The target is pyrimidine/purine nucleoside phosphorylase from Enterobacteriaceae: MSELFEFDSTHIFFDGKVVLRDFYQNKTKVTMGFMATGEFKWLADKTERFIILSGCAYFILGDDIFSALKNSEITIPEGTVFTVKVSEPIDYRCYYG

The starting binder is a nanobody: QVQLVESGGGSVQAGGSLRLSCAASGVTSSIRRMGWFRQAPGKQREFVAAIMIGSGRTYYADSVKGRFTITRDNAKNTMYLQMDSLKPEDTAVYYCNAFLYRPGQGLLEYWGQGTQVTVSS

Backbone model:
């Protein structure tokens, strides 16, 4: 059994400022993501649960604003257009469904 | 690029029905969500309904829930808004919209030109 993760895919957005690496854990998709300083608009194709590993950002969902620091958990319902406003680069994991 | 063209607007008496259409053309395989917004004179544009292209899940503003139905014909890249039990407050220009991702640029939003719906008492 391998002791290392193998990523299934890598996605790069916003000219390299956002890097997403997807893999499967127990048949469930997990993204390990990085967002540099900036402002990034997203659409949740599925309900997304963000777990922030480092850095500082705000998640803006319509009129609601959520602070995101280490160990913050933010859930984005399917169909939501949201903005992540990053003040210190973040590393995070994202779970779907 | 994606182009969106609305049709089916018009005038109707209160209690009546209309069906709006939005035809999408161009690179439509990248579209993730399509929807309808409306803008009445002197008001801000407001959300009406949306459909997720992948899951088919639909969303409605409270003011139209139970009266309006959004659907999509996958074969024709066309989205419909069936509007039943229309009220004078539904009078507005209705805009089709779509969200898609483009590599390197993130989430992009496209709008149609709008179609007028007028509901008289």
């Amino acid at each position: 059994m391998s002791e290392l993760f193998e990523f299934d895919s890598t996605h790069i957005f916003f000219d390299g400022k956002v890097v997403l690496r997807d893999f499967y854990q127990n048949k469930t998709k997990v993204t390990m993501g990085f967002m540099a300083t900036g402002e990034f608009k997203w659409l949740a194709d599925k309900t997304e649960r963000f777990i922030i590993l480092s850095g500082c950002a705000y998640f803006i969902l319509g009129d609601d604003i959520f602070s995101a620091l280490k160990n913050s958990e933010i859930t984005i319902p399917e169909g939501t257009v949201f903005t992540v406003k990053v003040s210190e680069p973040i590393d995070y994991r994202c779970y779907y469904g | 690029q994606v182009q969106l063209v609305e049709s089916g607007g018009g005038s109707v008496q209160a209690g009546g029905s209309l069906r709006l259409s939005c035809a999408a053309s161009g690179v439509t395989s990248s579209i993730r969500r399509m929807g309808w917004f409306r803008q009445a004179p002197g008001k801000q544009r407001e959300f009406v309904a949306a459909i997720m292209i992948g899951s088919g899940r639909t969303y409605y503003a409270d003011s139209v829930k139970g009266r309006f139905t959004i659907t999509r014909d996958n074969a024709k890249n066309t989205m419909y808004l069936q509007m039943d039990s229309l009220k004078p407050e539904d009078t507005a220009v209705y805009y089709c919209n779509a969200f898609l991702y483009r590599p390197g640029q993130g989430l992009l939003e496209y709008w149609g030109q709008g179609t007028q719906v007028t509901v008289s008492s």

Residues are numbered sequentially along each chain, not by an antibody scheme. The site on the target comprises strand residues Ile12, Phe13, Lys41, Trp42, Leu43, Ala44, Gly79 and Val81, and loop residues Phe14, Asp15, Asp45, Lys46 and Glu78. The binder meets it with all three of its binding loops, CDR1, CDR2 and CDR3.

All structures and effects here come from a prediction model and may not reflect real binding. Each variant is built from and compared with the reference, the best design so far, which is initially the starting nanobody. Edits are always in the binder, and target residues are identified as such.

## Positions 33 and 101

Do p.Arg33Asn and p.Tyr101Thr together improve binding to the target? No, they are predicted to make it much worse, so the reference stays.

Arg33 in CDR1 lies against target Leu43 and hydrogen-bonds to the backbone of target Gly79. Tyr101 in CDR3 rests on target Trp42 and bonds to the target's Leu43 backbone. The shorter replacements probably cannot reach these partners, but the variant cannot be placed reliably, and neither edit is tested alone.

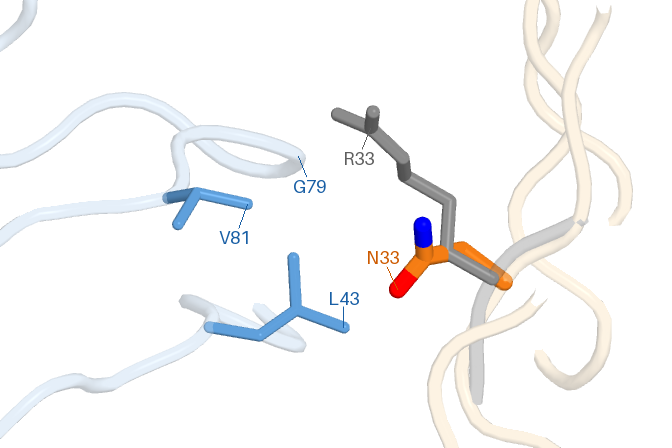
The p.Arg33Asn edit, overlaid on the reference pose near target Leu43, Gly79 and Val81, with the old side chain gray, the new one orange and target residues blue. In every panel, a dashed line is a polar contact in that particular model; the text counts only contacts that most of the models share.

## Positions 59 and 107

Does the variant with p.Tyr59Asp and p.Leu107Ile gain or lose affinity? It is predicted to lose a great deal, and is set aside.

Tyr59 in CDR2 covers target Gly79 and hydrogen-bonds to the backbone of target Glu78. Leu107 in CDR3 nestles against target Lys41, Trp42 and Leu43. Aspartate would bring negative charge near an acidic residue, while isoleucine changes the shape of a hydrophobic contact. Either could matter, and the model finds no dependable pose.

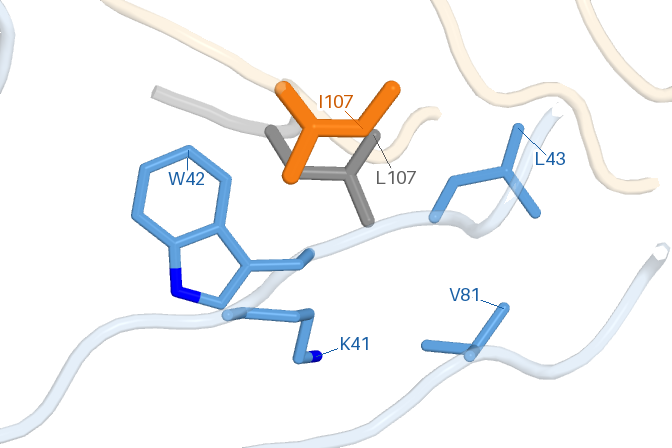
The p.Leu107Ile edit beside target Lys41, Trp42, Leu43 and Val81.

## Position 52

Would you expect p.Met52Asn to loosen the binder's hold? Yes, the modelled hold loosens sharply, and Met52 is kept.

This CDR2 methionine spreads across target Leu43, Asp45 and Gly79. With asparagine, the binder's placement becomes uncertain. A long, flexible, nonpolar side chain probably fills this space in a way that a short, polar amide cannot.

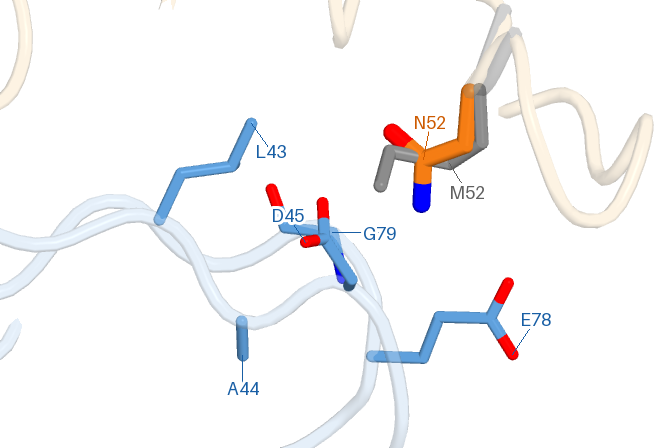
The p.Met52Asn edit, overlaid on the reference pose near target Leu43, Ala44, Asp45, Glu78 and Gly79.

## Positions 106 and 107

Do p.Gly106Asp and p.Leu107Val improve binding? No, predicted binding is far worse, and both are dropped.

Gly106 in CDR3 only brushes target Phe13 and Phe14, so aspartate would add bulk and charge beside aromatic residues. Valine has less reach than Leu107 toward target Lys41, Trp42 and Leu43. No trustworthy pose emerges to show which change matters more.

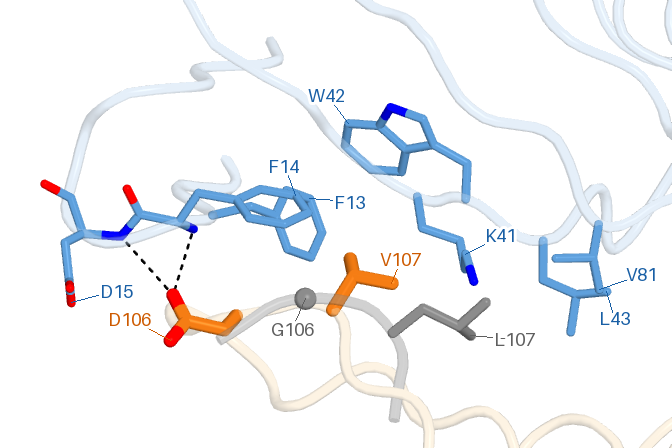
The p.Gly106Asp and p.Leu107Val edits near target Phe13, Phe14, Asp15, Lys41, Trp42, Leu43 and Val81.

## Positions 104 and 107

Does the variant with p.Gly104Asn and p.Leu107Tyr gain or lose affinity? It loses predicted affinity, so the reference stands.

Gly104 in CDR3 forms backbone-to-backbone hydrogen bonds with target Phe14 and Asp15, whereas Asn104 only grazes that region. Tyr107 gives up target Lys41 but hydrogen-bonds to target Asp45 and the target's Leu43 backbone. Meanwhile, Tyr101 loses that same backbone partner and its contact with target Trp42, and Met52 leaves target Leu43. New contacts, including some from Arg32 and Phe99, apparently do not compensate.

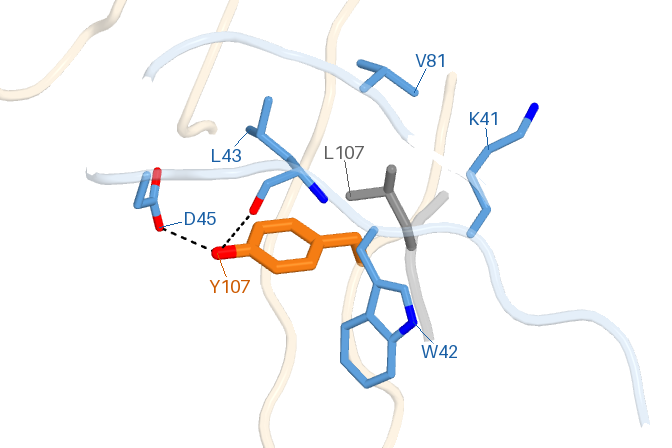
The p.Leu107Tyr edit beside target Lys41, Trp42, Leu43, Asp45 and Val81.

## Positions 59 and 104

Would you expect p.Tyr59Trp and p.Gly104Tyr to loosen the hold? No, they tighten it in the model, and this variant becomes the reference.

Tyr104 keeps the backbone bonds to target Phe14 and Asp15, adds one to target Ile12, and settles against that isoleucine. Trp59 lies over target Glu78 and Gly79 but lacks the old hydrogen bond. The extended backbone pairing and nonpolar contact at 104 are a plausible source of the gain, although the edits are not separated.

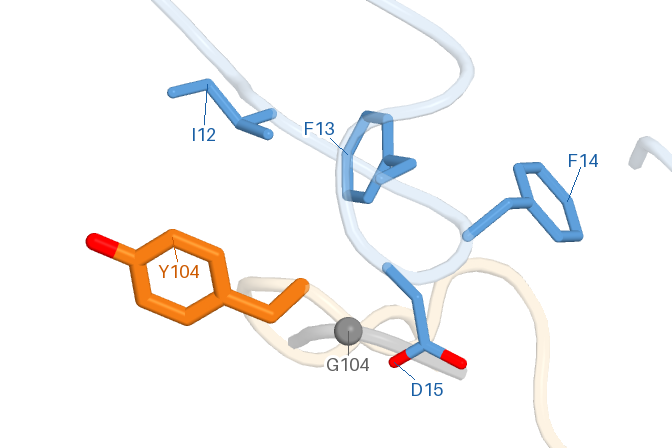
The p.Gly104Tyr edit beside target Ile12, Phe13, Phe14 and Asp15.

## Position 107

Does p.Leu107Ile alone improve binding? No, it is computed to make binding much worse, and leucine stays.

Ile107 still meets target Trp42 and Leu43 but loses target Lys41. Leucine and isoleucine are equal in size and similarly hydrophobic, but isoleucine branches closer to the backbone. The result suggests that this spot selects for shape.

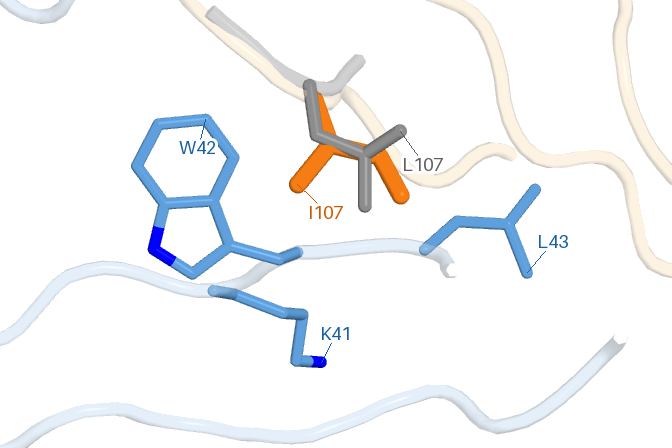
The p.Leu107Ile edit beside target Lys41, Trp42 and Leu43.

## Position 107 again

Does the p.Leu107Tyr variant gain or lose affinity? It suffers a large predicted loss and is not kept.

Tyr107 again trades target Lys41 for hydrogen bonds to target Asp45 and the target's Leu43 backbone. Phe99 picks up the lysine, but Tyr101 again loses target Trp42 and Leu43, and Ser55 loses its bond to target Glu78. The larger ring seems to displace Tyr101: new hydrogen bonds can come at a neighbor's expense.

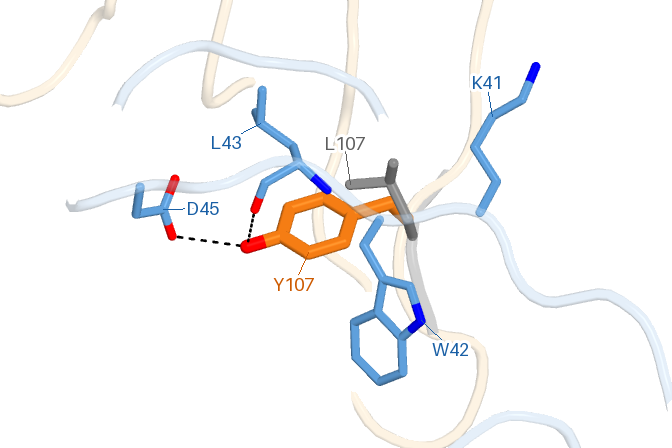
The p.Leu107Tyr edit beside target Lys41, Trp42, Leu43 and Asp45.

## Positions 54 and 59

Would you expect p.Gly54Arg and p.Trp59Tyr to loosen the hold? No, the predicted hold tightens, making this the new reference, with Tyr104 carried along.

Gly54 in CDR2 has no consistent target contact, whereas Arg54 forms a salt bridge with target Asp45. Restoring Tyr59 recovers the hydrogen bond to the backbone of target Glu78, and Met52 now touches that glutamate too. Both edits suit this acidic patch, and either or both may account for the gain.

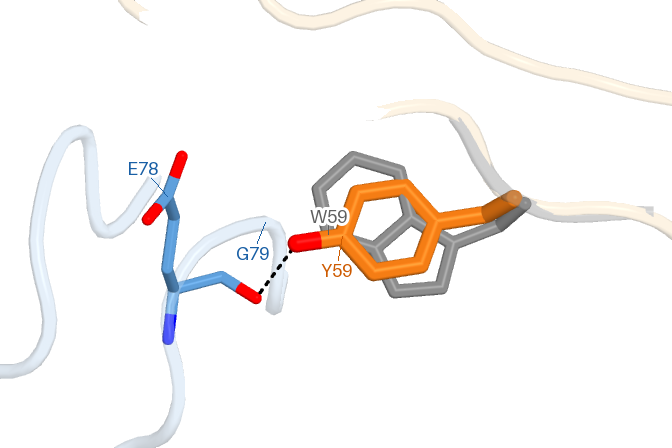
The p.Trp59Tyr edit beside target Glu78 and Gly79.

## Positions 105 and 107

Do p.Gln105Ile and p.Leu107Arg improve binding? No, modelled binding is far worse, and neither is retained.

Gln105 in CDR3 only skims target Phe14. Arginine at 107 would put positive charge into leucine's largely nonpolar seat, close to target Lys41. That is a likely difficulty, but the pose is too uncertain to interpret, and Ile105 may contribute.

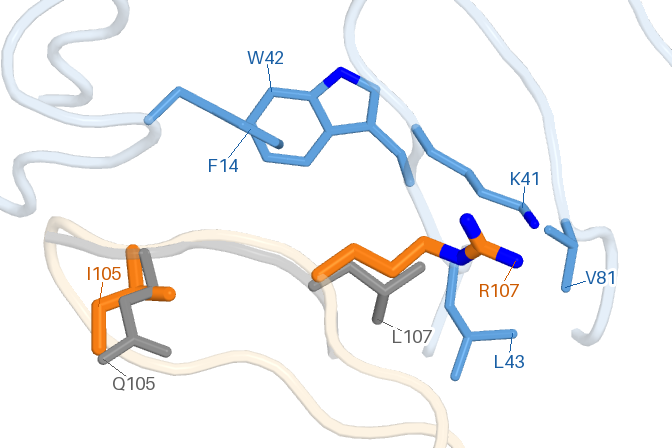
The p.Gln105Ile and p.Leu107Arg edits, overlaid on the reference pose near target Phe14, Lys41, Trp42, Leu43 and Val81.

## Position 104

Does the p.Tyr104Val variant gain or lose affinity? It is expected to lose heavily, so Tyr104 remains.

Valine keeps the backbone bond to target Phe14, but loses those to target Ile12 and Asp15, along with the nonpolar contact on the isoleucine. Even glycine maintains the bond to target Asp15, so small size cannot be the whole explanation. Valine's branching near the backbone may disfavor the loop shape needed for pairing.

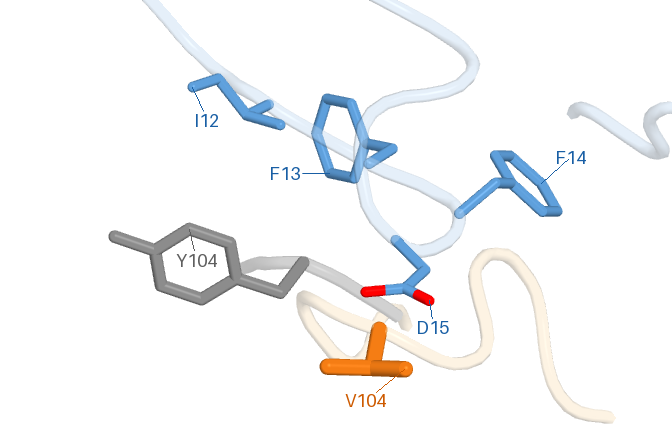
The p.Tyr104Val edit beside target Ile12, Phe13, Phe14 and Asp15.

## Positions 59 and 106

Would you expect p.Tyr59Val and p.Gly106Leu to loosen the hold? Yes, the computed hold is much looser, and the reference is unchanged.

Val59 no longer engages target Glu78 or Gly79, and Leu106 makes only glancing contact with target Phe14. Tyr101 shifts from target Phe13 and Trp42 toward target Leu43, while Met52 loses target Asp45. Both loops are disturbed, despite new contacts from Arg32 and Gln105, so the loss cannot be assigned to one edit.

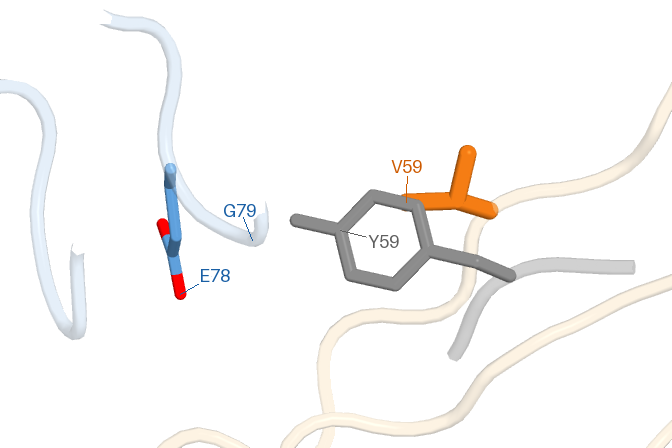
The p.Tyr59Val edit beside target Glu78 and Gly79.

## Positions 57 and 101

Do p.Arg57Lys and p.Tyr101Arg improve binding? No, the prediction is much worse, and both are discarded.

Arg57 in CDR2 leans on target Glu78, which the shorter lysine hardly reaches. Arg101 keeps contact with target Phe13, but loses target Trp42 and the bond to the target's Leu43 backbone. Tyrosine's combination of a flat ring and a hydroxyl probably suits this pocket better, though both edits weaken contacts.

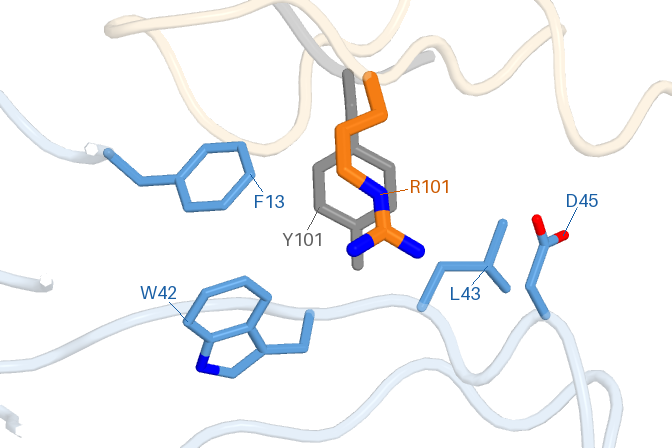
The p.Tyr101Arg edit beside target Phe13, Trp42, Leu43 and Asp45.

## Positions 59 and 107 revisited

Does the variant with p.Tyr59Arg and p.Leu107Ile gain or lose affinity? It loses much of its predicted affinity and goes no further.

Although opposite in charge to target Glu78, Arg59 makes only faint contact with it and with target Gly79, and the backbone bond disappears. Ile107 retains only target Trp42. Isoleucine is already costly alone in an earlier reference, so arginine's share is unclear.

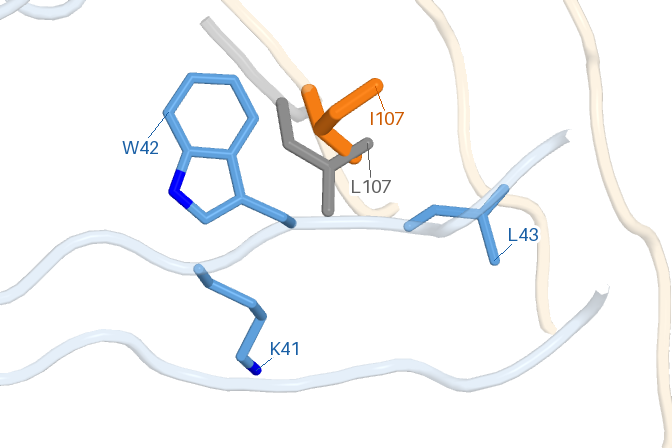
The p.Leu107Ile edit beside target Lys41, Trp42 and Leu43.

## Positions 54 and 55

Would you expect p.Arg54Lys and p.Ser55His to loosen the hold? Yes, it loosens greatly in the model, so Arg54 and Ser55 stay.

Lys54 keeps the charge but not the salt bridge to target Asp45. His55 loses serine's hydrogen bond to target Glu78 and merely brushes target Asp45, Lys46 and Glu78. The pair suggests that this patch needs precisely placed hydrogen-bond donors as well as positive charge.

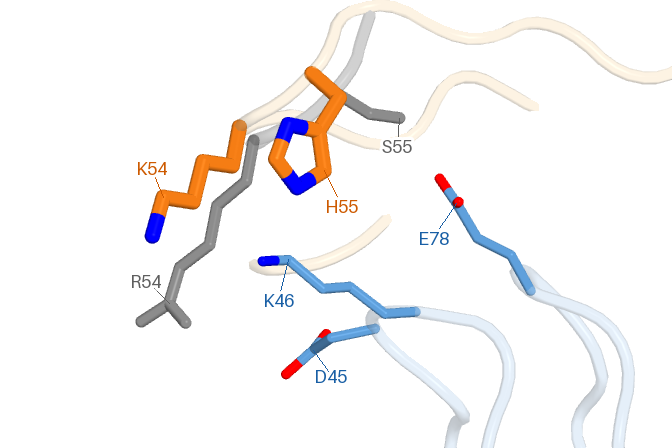
The p.Arg54Lys and p.Ser55His edits beside target Asp45, Lys46 and Glu78.

## Positions 99 and 102

Do p.Phe99Tyr and p.Arg102Glu improve binding? No, they are predicted to make it far worse, and are left behind.

Both sit in CDR3. Tyr99 rests on target Val81 as phenylalanine does, and Glu102, like arginine, scarcely meets target Phe13. Elsewhere, Met52 loses target Glu78, and Tyr104 loses its backbone bond to target Ile12. The contacts at the edited positions do not explain so large a drop.

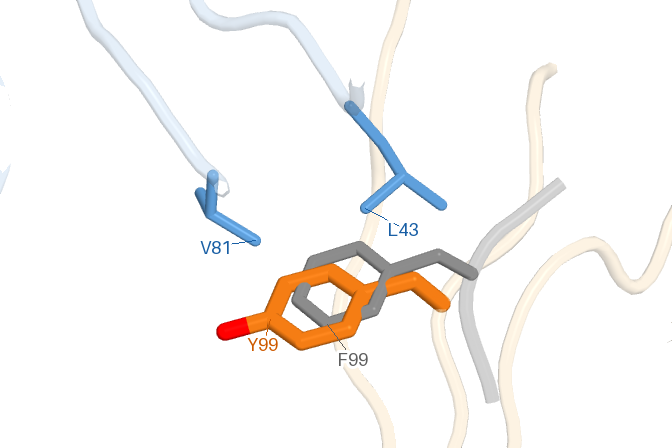
The p.Phe99Tyr edit beside target Leu43 and Val81.

## Position 106

Does the p.Gly106Gln variant gain or lose affinity? The model gives a large loss, so glycine is kept.

Gln106 loses glycine's light contact with target Phe13 and Phe14. Tyr104 also loses its backbone bonds to target Ile12 and Asp15, and Tyr101 leaves target Phe13, while Arg32 gains target Leu43. Glycine probably permits a CDR3 shape that positions its neighbors, which would also fit the results with aspartate and leucine here.

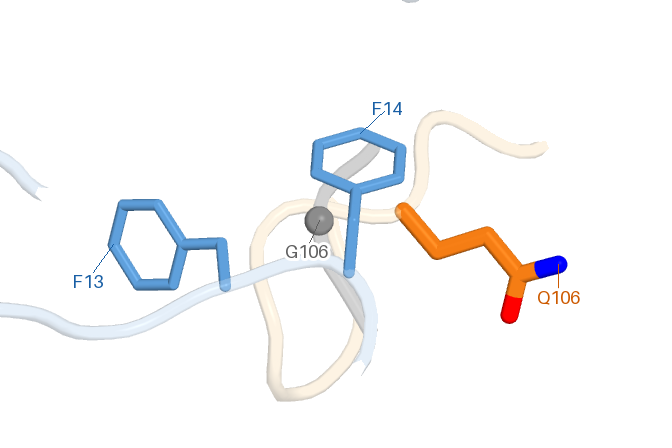
The p.Gly106Gln edit beside target Phe13 and Phe14.

## Positions 102 and 107

Would you expect p.Arg102Pro and p.Leu107Ile to loosen the hold? Yes, the predicted hold is far weaker, and the reference stands.

Pro102 remains marginal to target Phe13, and this time Ile107 keeps target Lys41, Trp42 and Leu43. However, Tyr101 loses target Phe13 and its bond to the target's Leu43 backbone, and Met52 slips off that leucine. Proline may constrain the loop. Isoleucine's repeated cost may also involve more than losing target Lys41.

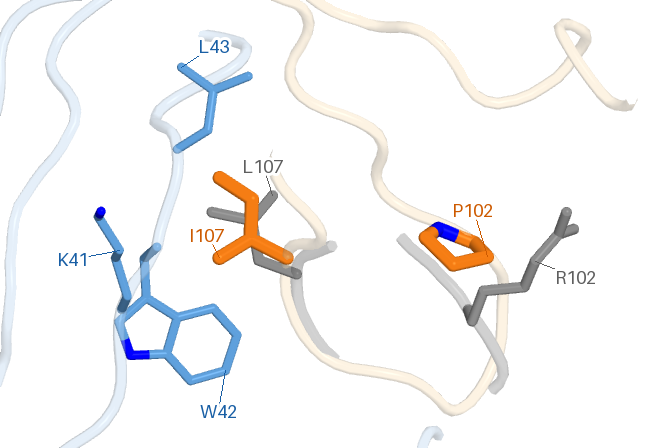
The p.Arg102Pro and p.Leu107Ile edits near target Lys41, Trp42 and Leu43.

## Position 32

Does p.Arg32Lys improve binding? Yes, predicted binding improves, and this variant becomes the reference.

Arg32 in CDR1 forms a salt bridge with target Asp45, whereas Lys32 only grazes target Leu43 and Asp45. Arg54 now lies against that aspartate and hydrogen-bonds to its backbone, despite approaching the like charge of target Lys46. The two arginines may have been competing for one partner, so withdrawing one could let the other fit better.

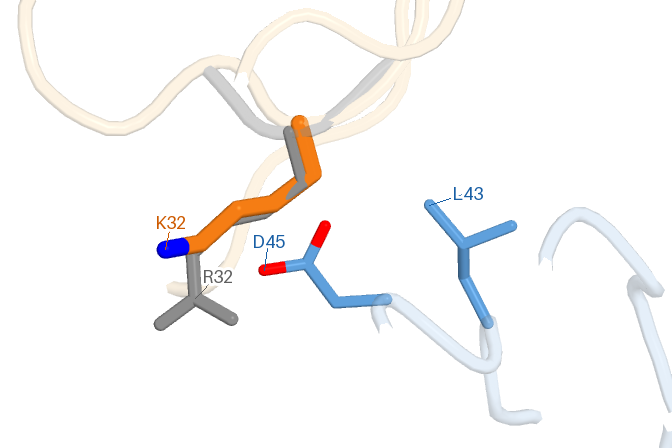
The p.Arg32Lys edit beside target Leu43 and Asp45.

## What the predictions favor

The best design overall carries p.Arg32Lys, p.Gly54Arg and p.Gly104Tyr. Its interface is confidently modelled, and it is predicted to bind far better than the starting nanobody.

Its sequence is: QVQLVESGGGSVQAGGSLRLSCAASGVTSSIKRMGWFRQAPGKQREFVAAIMIRSGRTYYADSVKGRFTITRDNAKNTMYLQMDSLKPEDTAVYYCNAFLYRPYQGLLEYWGQGTQVTVSS

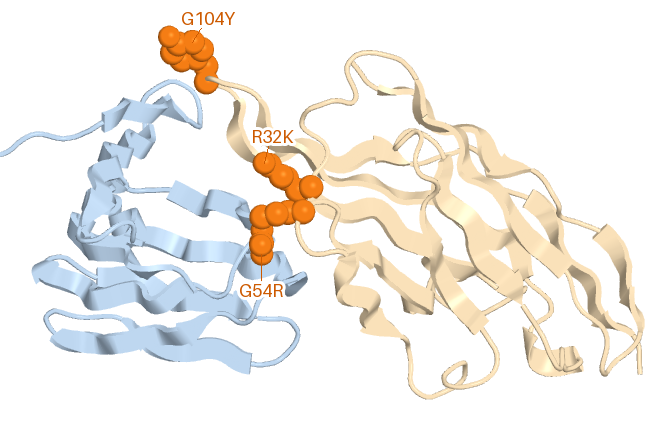
The final complex, with the target pale blue, the binder pale orange and side chains that differ from the start shown as orange spheres.

Around target Lys41, Trp42 and Leu43, the predictions favor closely fitted hydrophobic side chains: leucine at binder position 107, methionine at 52, and tyrosine at 101, which also bonds to the target backbone. Arg33 supports this center, Phe99 covers target Val81, and Glu109 pairs with target Lys41, though none of these three is tested alone.

Along target Ile12 to Asp15, they favor backbone pairing through Tyr104, with glycine at 106 apparently preserving the loop's shape. At target Asp45 and Glu78, they favor well-placed donors: Arg54 bridging both acids, Ser55 bonding to the glutamate, and Tyr59 reaching its backbone. With Arg54 present, lysine is preferred to arginine at 32.

The predictions argue against replacing Leu107, even with isoleucine, and against asparagine at 52, valine at 104 or a side chain at 106. They also caution against adding a contact that displaces Tyr101 or disrupts the backbone pairing of Tyr104.